An exposed patch of protein that mixes greasy side chains with acids poses an awkward chemical problem: a binder has to cover the hydrophobic surface without stripping water from charges it cannot satisfy. The patch here lay across helices and neighbouring loops of a GDSL-type esterase/lipase family protein from Actinomycetes, and the binder was a nanobody. All structures and binding effects described here were computed rather than measured, and they may be mistaken.

Target sequence: RYGNSFDKTIRTKTYPAIVKSLRAVHKKAPHARVAILTYPWILPKKTGCFPSMPVAKGDVPYLRNEQATLNSAVVRAAKKTHSVAVNLNGVSNGHDACKKAGVRWIEPVIGGSNPVIVHPNPLGERRMAKQAEKVLHLH

Starting nanobody: EVQLVESGGGLVQAGGSLGLSCSASGLKFSVHAMGWYRQAPGKQREFVARIAGESYTKYADTVKGRFTISRDNAKNTVYLQMNSLKPEDTAVYYCSSEHLLLGPYWGQGTLVTVSS

Computed backbone of the complex, before any changes:
Amino acid sequence: RYGNSFDKTIRTKTYPAIVKSLRAVHKKAPHARVAILTYPWILPKKTGCFPSMPVAKGDVPYLRNEQATLNSAVVRAAKKTHSVAVNLNGVSNGHDACKKAGVRWIEPVIGGSNPVIVHPNPLGERRMAKQAEKVLHLH
Amino acid sequence: EVQLVESGGGLVQAGGSLGLSCSASGLKFSVHAMGWYRQAPGKQREFVARIAGESYTKYADTVKGRFTISRDNAKNTVYLQMNSLKPEDTAVYYCSSEHLLLGPYWGQGTLVTVSS
């Protein structure tokens, strides 16, 4: 009977909010192409990098799976609203916050100003933009 | 659903001590960074302390050396020990829970009043 509270939150709050937001954009710009990006992988599949990312060894696969659930909800919301999903799961693999400078797309918590808020670095932003251009057939 | 319940607030004389606690339910506690914020009347909510993992802590400059944050993952509880309290520490103290992918969750707050 125990449900995963993260999965429930995605299903009951996050997914509907994304759908509502995408519908609002379509209403305001009915002739525009509307796209939404998933987030790049924040953590690797198995082995983390404590304390740079302050996540216990056993929690890394759990959080990785949680991000997969969130990214799936983004893709599904895009499909439901006839929007374009820019799915970063493939291209961002190997570029999580535990990789070296020059490889990672997201800065680790130790290198940032907030221990739980992570942001793409300039390389990550450039690669995310490149993927969006590819998916939308822009140059 | 996620619930955060603070307790331990009250009236205390300047120079005294007070311990706050926050009980969390409906979440996997170990993967959340837990924190304390406070809001004095007429002011914006401000950061007090945060703990990520077991021991990665950060404090606002105004409370360093006086306040200590800790957590007990077996009890799903985060604590704030406040020592050497000053009248300017008077505020409603809020428990926060932050997740890498979702956030933040807030408690209802507990009032701490420090009399001179």

Residues are numbered sequentially along each chain, without an antibody scheme. Initially, the nanobody's CDR1 sat by the target's Asp59 and Tyr62, CDR2 by its Pro54 loop, and CDR3 against the helices bearing Phe6 and Glu66. Each round mutated the baseline, meaning the best design so far.

The first round changed histidine 99 to leucine in CDR3. The histidine had rested against the target's Phe6 and Leu63 and hydrogen-bonded to Glu66. For this variant, the predicted strength of binding shrank sharply. No reliable binding arrangement emerged, but a plausible reason is that leucine, though greasy enough for this spot, offered the carboxylate no partner.

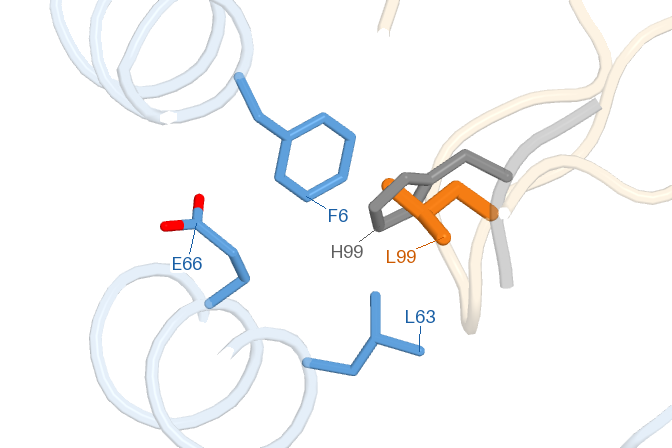
Histidine 99 to leucine, with the old side chain in gray, the new one in orange, and target residues Phe6, Leu63 and Glu66 in blue. Dashes in these pictures mark polar contacts in a single prediction; the text counts only contacts that most of the models share.

Next came glutamate 98 to tryptophan, at a CDR3 position touching the target's Val116. Against the baseline, the mutation was predicted to leave binding essentially unchanged, and it was not kept. The indole spread across the target's Pro115, Val116 and Ile117, so covering more of this loop apparently bought little.

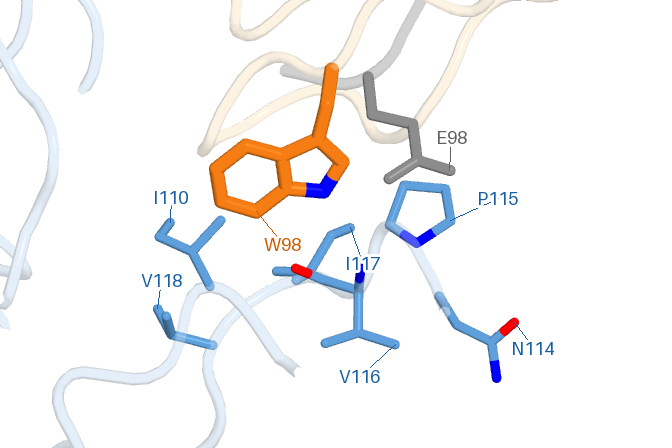
Glutamate 98 to tryptophan, with target residues including Pro115, Val116 and Ile117.

Round three changed lysine 28 to isoleucine in CDR1. The lysine had formed a salt bridge with the target's Asp59 and lain against Tyr62. With isoleucine included, the nanobody was expected to underperform the baseline. Its placement became uncertain, perhaps because a short, branched hydrocarbon supplied neither the reach nor the polarity of lysine.

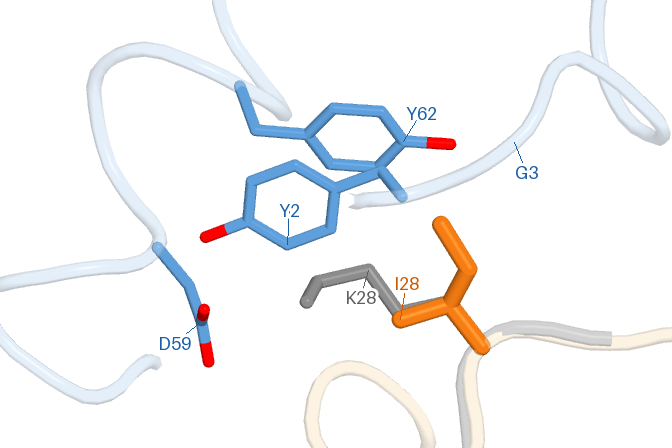
Lysine 28 to isoleucine, with target residues Tyr2, Gly3, Asp59 and Tyr62.

Round four combined lysine 28 to asparagine with valine 31 to threonine. Both old residues had touched the target's Asp59 and Tyr62, and the valine also met Leu63. Modelled binding strength fell steeply, with no dependable complex to inspect. Threonine has valine's shape but brings a hydroxyl, which may have been costly to bury, although losing the lysine could also have contributed.

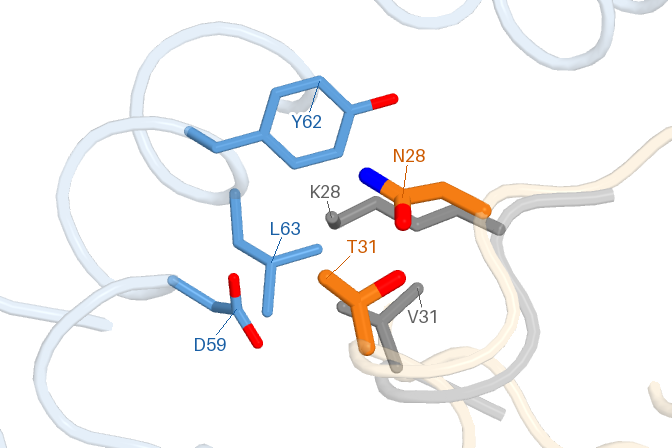
Lysine 28 to asparagine and valine 31 to threonine, with target residues Asp59, Tyr62 and Leu63.

The same pair, seated against the target's Asp59 to Leu63 stretch, was then changed differently: lysine 28 to leucine and valine 31 to histidine. Relative to the baseline, this was predicted to make a far poorer binder. Again the nanobody could not be placed with confidence. Histidine may have crowded a space suited to valine, but the two mutations could not be judged separately.

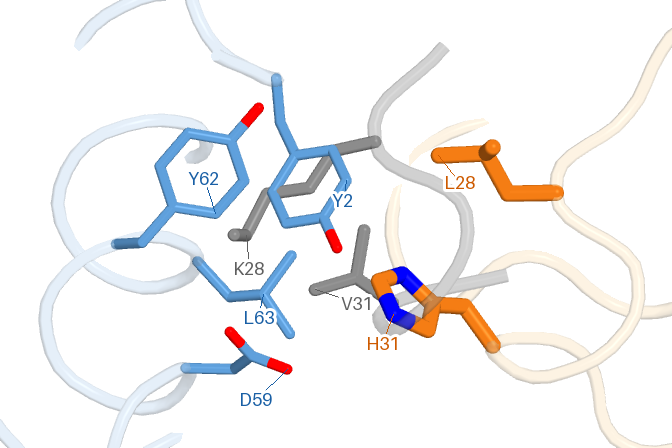
Lysine 28 to leucine and valine 31 to histidine, with target residues Tyr2, Asp59, Tyr62 and Leu63.

Round six, still on the starting sequence, changed leucine 101 to tyrosine in CDR3. The leucine had nestled among the target's Phe6, Glu66, Gln67 and Leu70. With tyrosine present, the nanobody was predicted to outbind the baseline, and the mutation was carried forward. The ring kept those neighbours, reached Ile42 and Leu63, and hydrogen-bonded to the Leu63 backbone. A largely hydrophobic recess with an available backbone group would suit tyrosine well.

The surroundings shifted too, which may have mattered. Binder Gly53 gained a main-chain hydrogen bond with target Pro54, binder Leu100 moved from target Met53 to Ile42 and Leu43, and binder His99 let go of target Leu63.

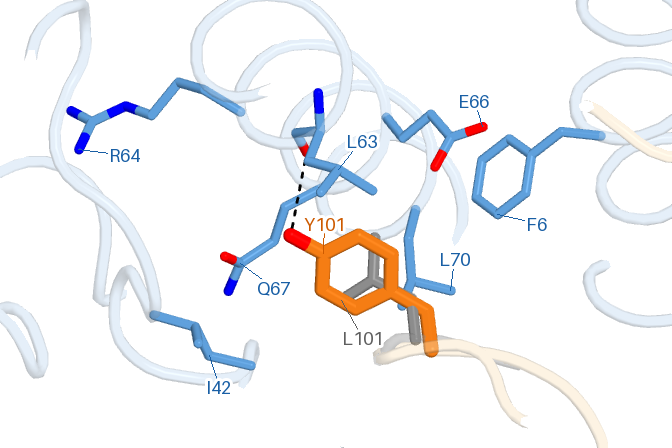
Leucine 101 to tyrosine, with target residues including Phe6, Ile42, Leu63, Gln67 and Leu70.

Round seven changed alanine 52 to tryptophan in CDR2, where the methyl group had touched the target's Pro54. Computed binding strength stayed about level, and the baseline stood. The tryptophan met Pro54 and Val109, and binder Leu102 reached target Ile10. However, binder Gly53 and Tyr56 lost their holds on Pro54, and binder Leu100 left target Ile42, so gains and losses may have cancelled.

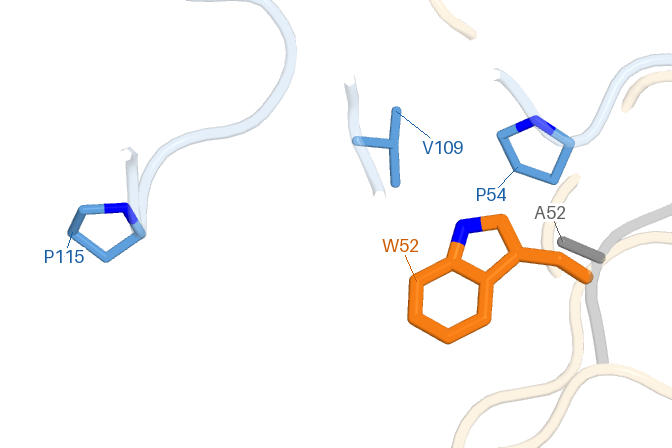
Alanine 52 to tryptophan, with target residues Pro54, Val109 and Pro115.

Round eight paired lysine 28 to serine with tyrosine 56 to proline. In this baseline the lysine leaned only on the target's Tyr62, while the CDR2 tyrosine touched Pro54 and Ile110. The pair was predicted to leave the nanobody a much poorer binder, and no trustworthy structure resulted. Both mutations removed packing surface, and proline might also have distorted CDR2.

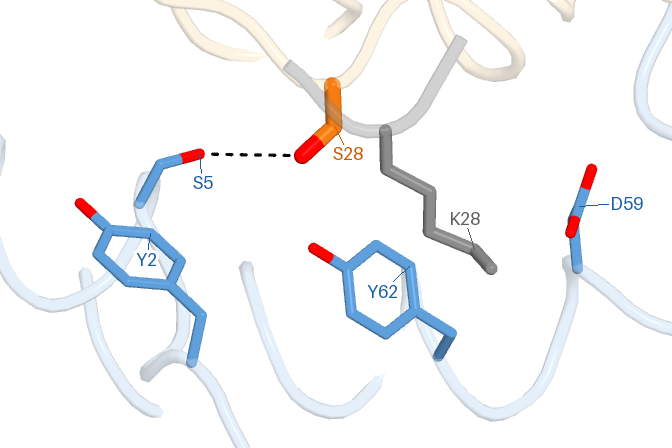
Lysine 28 to serine, with target residues Tyr2, Ser5, Asp59 and Tyr62.

Round nine changed glycine 53 to alanine, at the CDR2 residue whose backbone bonded to that of the target's Pro54. With alanine included, the nanobody was expected to bind more tightly than the baseline, which it replaced. The alanine settled against the target's Val55 and Ala56, while binder Glu54 and Tyr56 picked up target Phe50 and Pro51, respectively. The methyl group probably filled a small gap, and it may have steadied the loop by restricting the backbone.

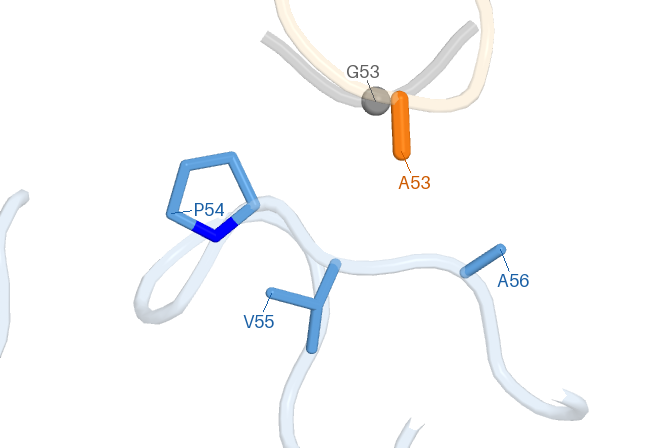
Glycine 53 to alanine, with target residues Pro54, Val55 and Ala56.

Round ten combined leucine 27 to aspartate in CDR1 with alanine 52 to tryptophan. The leucine had only grazed the target's Ser5, and the alanine touched Pro54. Predicted binding strength grew, and both mutations entered the baseline. Binder Asp27 sat against target Ser5, and Trp52 lay on target Pro54, which binder Tyr56 released. Binder Lys28 regained its salt bridge to target Asp59, and binder Glu1 gained a backbone hydrogen bond to target Thr9.

The aspartate also came close to the target's Glu66, normally an unfavourable pairing, so the contacts explained the gain only partly. The tryptophan alone had been neutral, but on an earlier baseline, so neither mutation could take sole credit.

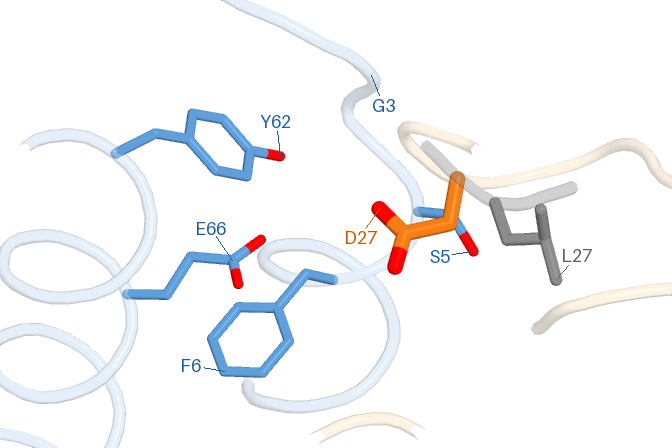
Leucine 27 to aspartate, with target residues including Ser5, Phe6, Tyr62 and Glu66.

Round eleven changed aspartate 27 to serine and serine 30 to arginine. The aspartate had lain by the target's Ser5 and Glu66, and the serine had hydrogen-bonded to Asp59. With both included, the nanobody was predicted to track the baseline closely, and neither was retained. The like-charge pairing disappeared and binder Arg30 formed a salt bridge with Asp59, but binder Lys28 lost its own, and Glu1 lost its bond to target Thr9. One cation seemed simply to have replaced another.

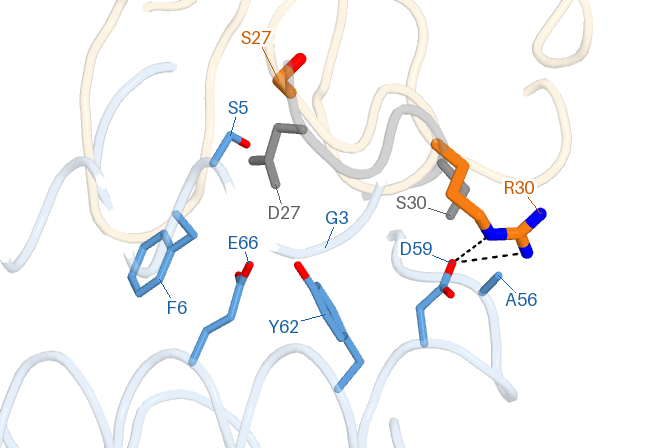
Aspartate 27 to serine and serine 30 to arginine, with target residues including Ser5, Asp59 and Glu66.

Round twelve changed lysine 28 to histidine. By now the lysine touched the target's Tyr2 and Tyr62 as well as pairing with Asp59. Modelled binding strength held roughly steady, so the lysine stayed. Histidine lay against the target's Asn4 and Tyr62, and binder Phe47 reached target Ser113. Binder Asp27 moved clear of target Glu66 and bonded to the Ser5 backbone, while binder Gly26 lost its bond to that serine. These adjustments may have offset the missing salt bridge.

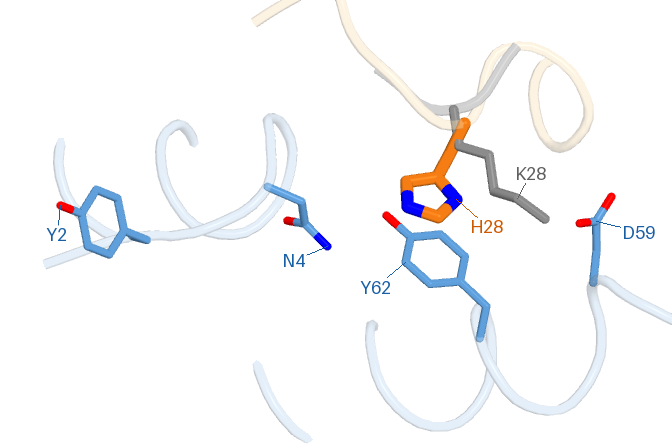
Lysine 28 to histidine, with target residues Tyr2, Asn4, Asp59 and Tyr62.

Round thirteen changed histidine 32 to tyrosine, at a CDR1 position with no persistent target contact. Against the baseline, this was predicted to leave binding much the same, and it was set aside. The tyrosine found no steady partner either, which probably explained the indifference. Binder Asp27 again took over from Gly26 in bonding target Ser5, and binder Arg50 bonded to the backbone of target Asn114.

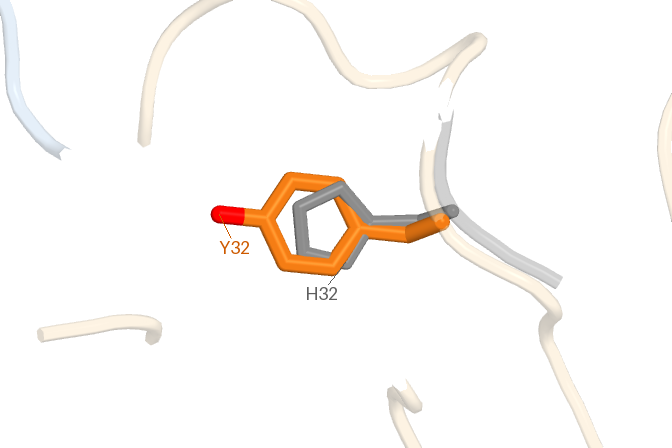
Histidine 32 to tyrosine, with no target residue near enough to draw.

Round fourteen joined lysine 58 to asparagine with tyrosine 101 to leucine. The CDR2 lysine had just brushed the target's Ser113, whereas the tyrosine filled the recess by Phe6, Ile42 and Leu63. Carrying both, the nanobody was expected to stay close to the baseline, which remained in place. The leucine gave up Ile42 and Leu63, hydrogen bond included. Meanwhile binder Asn58, Tyr37 and Phe47 met target Gly111, Pro115 and Ser113, respectively. Either these contacts compensated, or the tyrosine may have mattered less in this background.

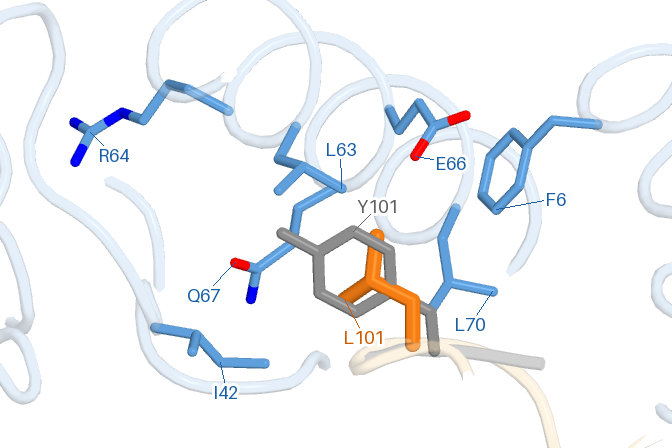
Tyrosine 101 to leucine, with target residues including Phe6, Ile42, Leu63 and Leu70.

Round fifteen changed glycine 26 to threonine in CDR1, where the glycine had made a backbone hydrogen bond to the target's Ser5. Predicted binding strength persisted at about the same level, and the glycine was kept. Threonine made no lasting contact, but binder Asp27 bonded to the Ser5 backbone and moved away from target Glu66. This edge appeared to have alternative arrangements of similar worth.

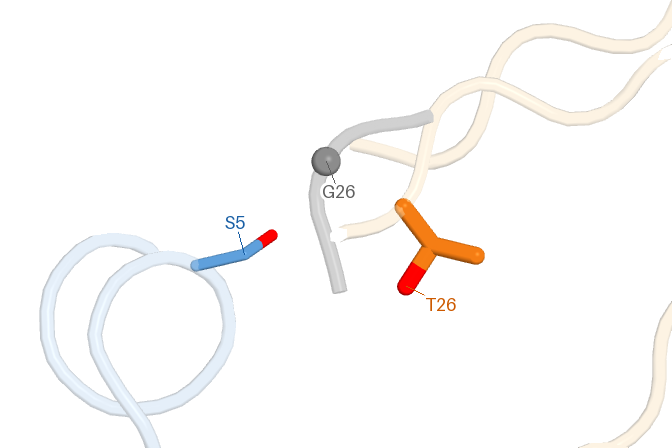
Glycine 26 to threonine, with target residue Ser5.

Round sixteen combined arginine 50 to glutamine with histidine 99 to tyrosine. The CDR2 arginine had only skimmed the target's Pro115, while the histidine touched Phe6 and bonded to Glu66. Compared with the baseline, this was predicted to make a far weaker binder, with no credible placement on the target. Given round one, losing the histidine was the likelier cause, with tyrosine perhaps too long to reproduce its hydrogen bond, but the glutamine could not be excluded.

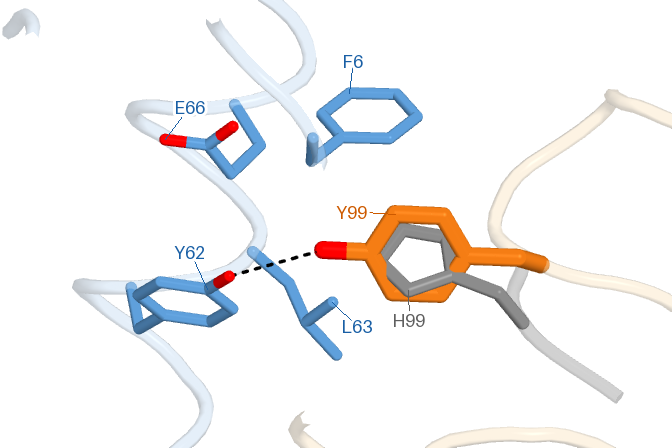
Histidine 99 to tyrosine, with target residues Phe6, Tyr62, Leu63 and Glu66.

Round seventeen changed lysine 28 to tyrosine and tyrosine 56 to leucine. The lysine had engaged the target's Tyr2, Asp59 and Tyr62, and the tyrosine had covered Phe50 and Pro51. With these included, the nanobody was expected to roughly match the baseline, and they were not adopted. Binder Tyr28 met target Asn4 and Tyr62, much as histidine had, and binder Leu56 held on to target Phe50. Binder Asp27 again replaced Gly26 in bonding target Ser5 and cleared Glu66, possibly helping to balance the losses.

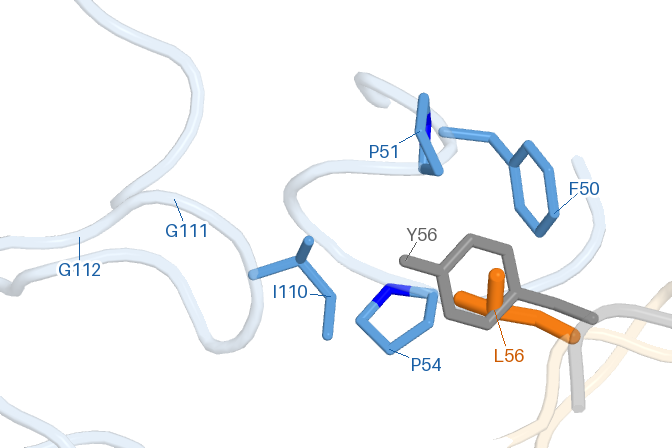
Tyrosine 56 to leucine, with target residues including Phe50, Pro51, Pro54 and Ile110.

The best design overall was therefore that of round ten, carrying leucine 27 to aspartate, alanine 52 to tryptophan, glycine 53 to alanine and leucine 101 to tyrosine. It was predicted to bind far better than the start, although confidence in its modelled interface was only moderate.

Final nanobody: EVQLVESGGGLVQAGGSLGLSCSASGDKFSVHAMGWYRQAPGKQREFVARIWAESYTKYADTVKGRFTISRDNAKNTVYLQMNSLKPEDTAVYYCSSEHLYLGPYWGQGTLVTVSS

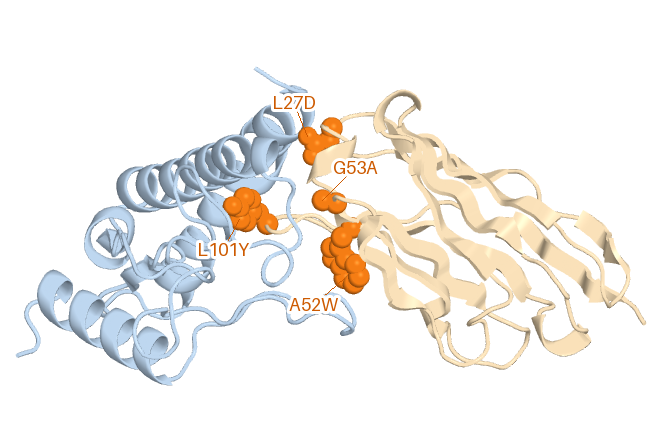
The whole final complex, with the target in pale blue, the binder in pale orange and the side chains that differ from the start as orange spheres.

For this target, the predictions favored a CDR3 that covered the hydrophobic surface around the target's Phe6 while satisfying nearby polar groups. That meant histidine at binder position 99 to partner target Glu66, with leucines at 100 and 102 supplying packing, though those two were never varied. Tyrosine was favored at 101, where it reached the target's Leu63 backbone, although leucine was later tolerated alongside Asn58. In CDR2, alanine was preferred to glycine at 53, against the target's Val55 and Ala56, while Trp52 helped only in company with Asp27.

In CDR1, the predictions favored keeping compact, hydrophobic Val31 and giving position 28 a side chain able to lie against the target's Tyr62: lysine or, in the later baseline, histidine or tyrosine. They argued against replacing His99, and against aliphatic or small polar residues at 28, polar residues at 31 and proline at 56, though much of that evidence came from paired mutations. Extra bulk against the target's Pro115 loop, or another cation beside its Asp59, brought no predicted gain.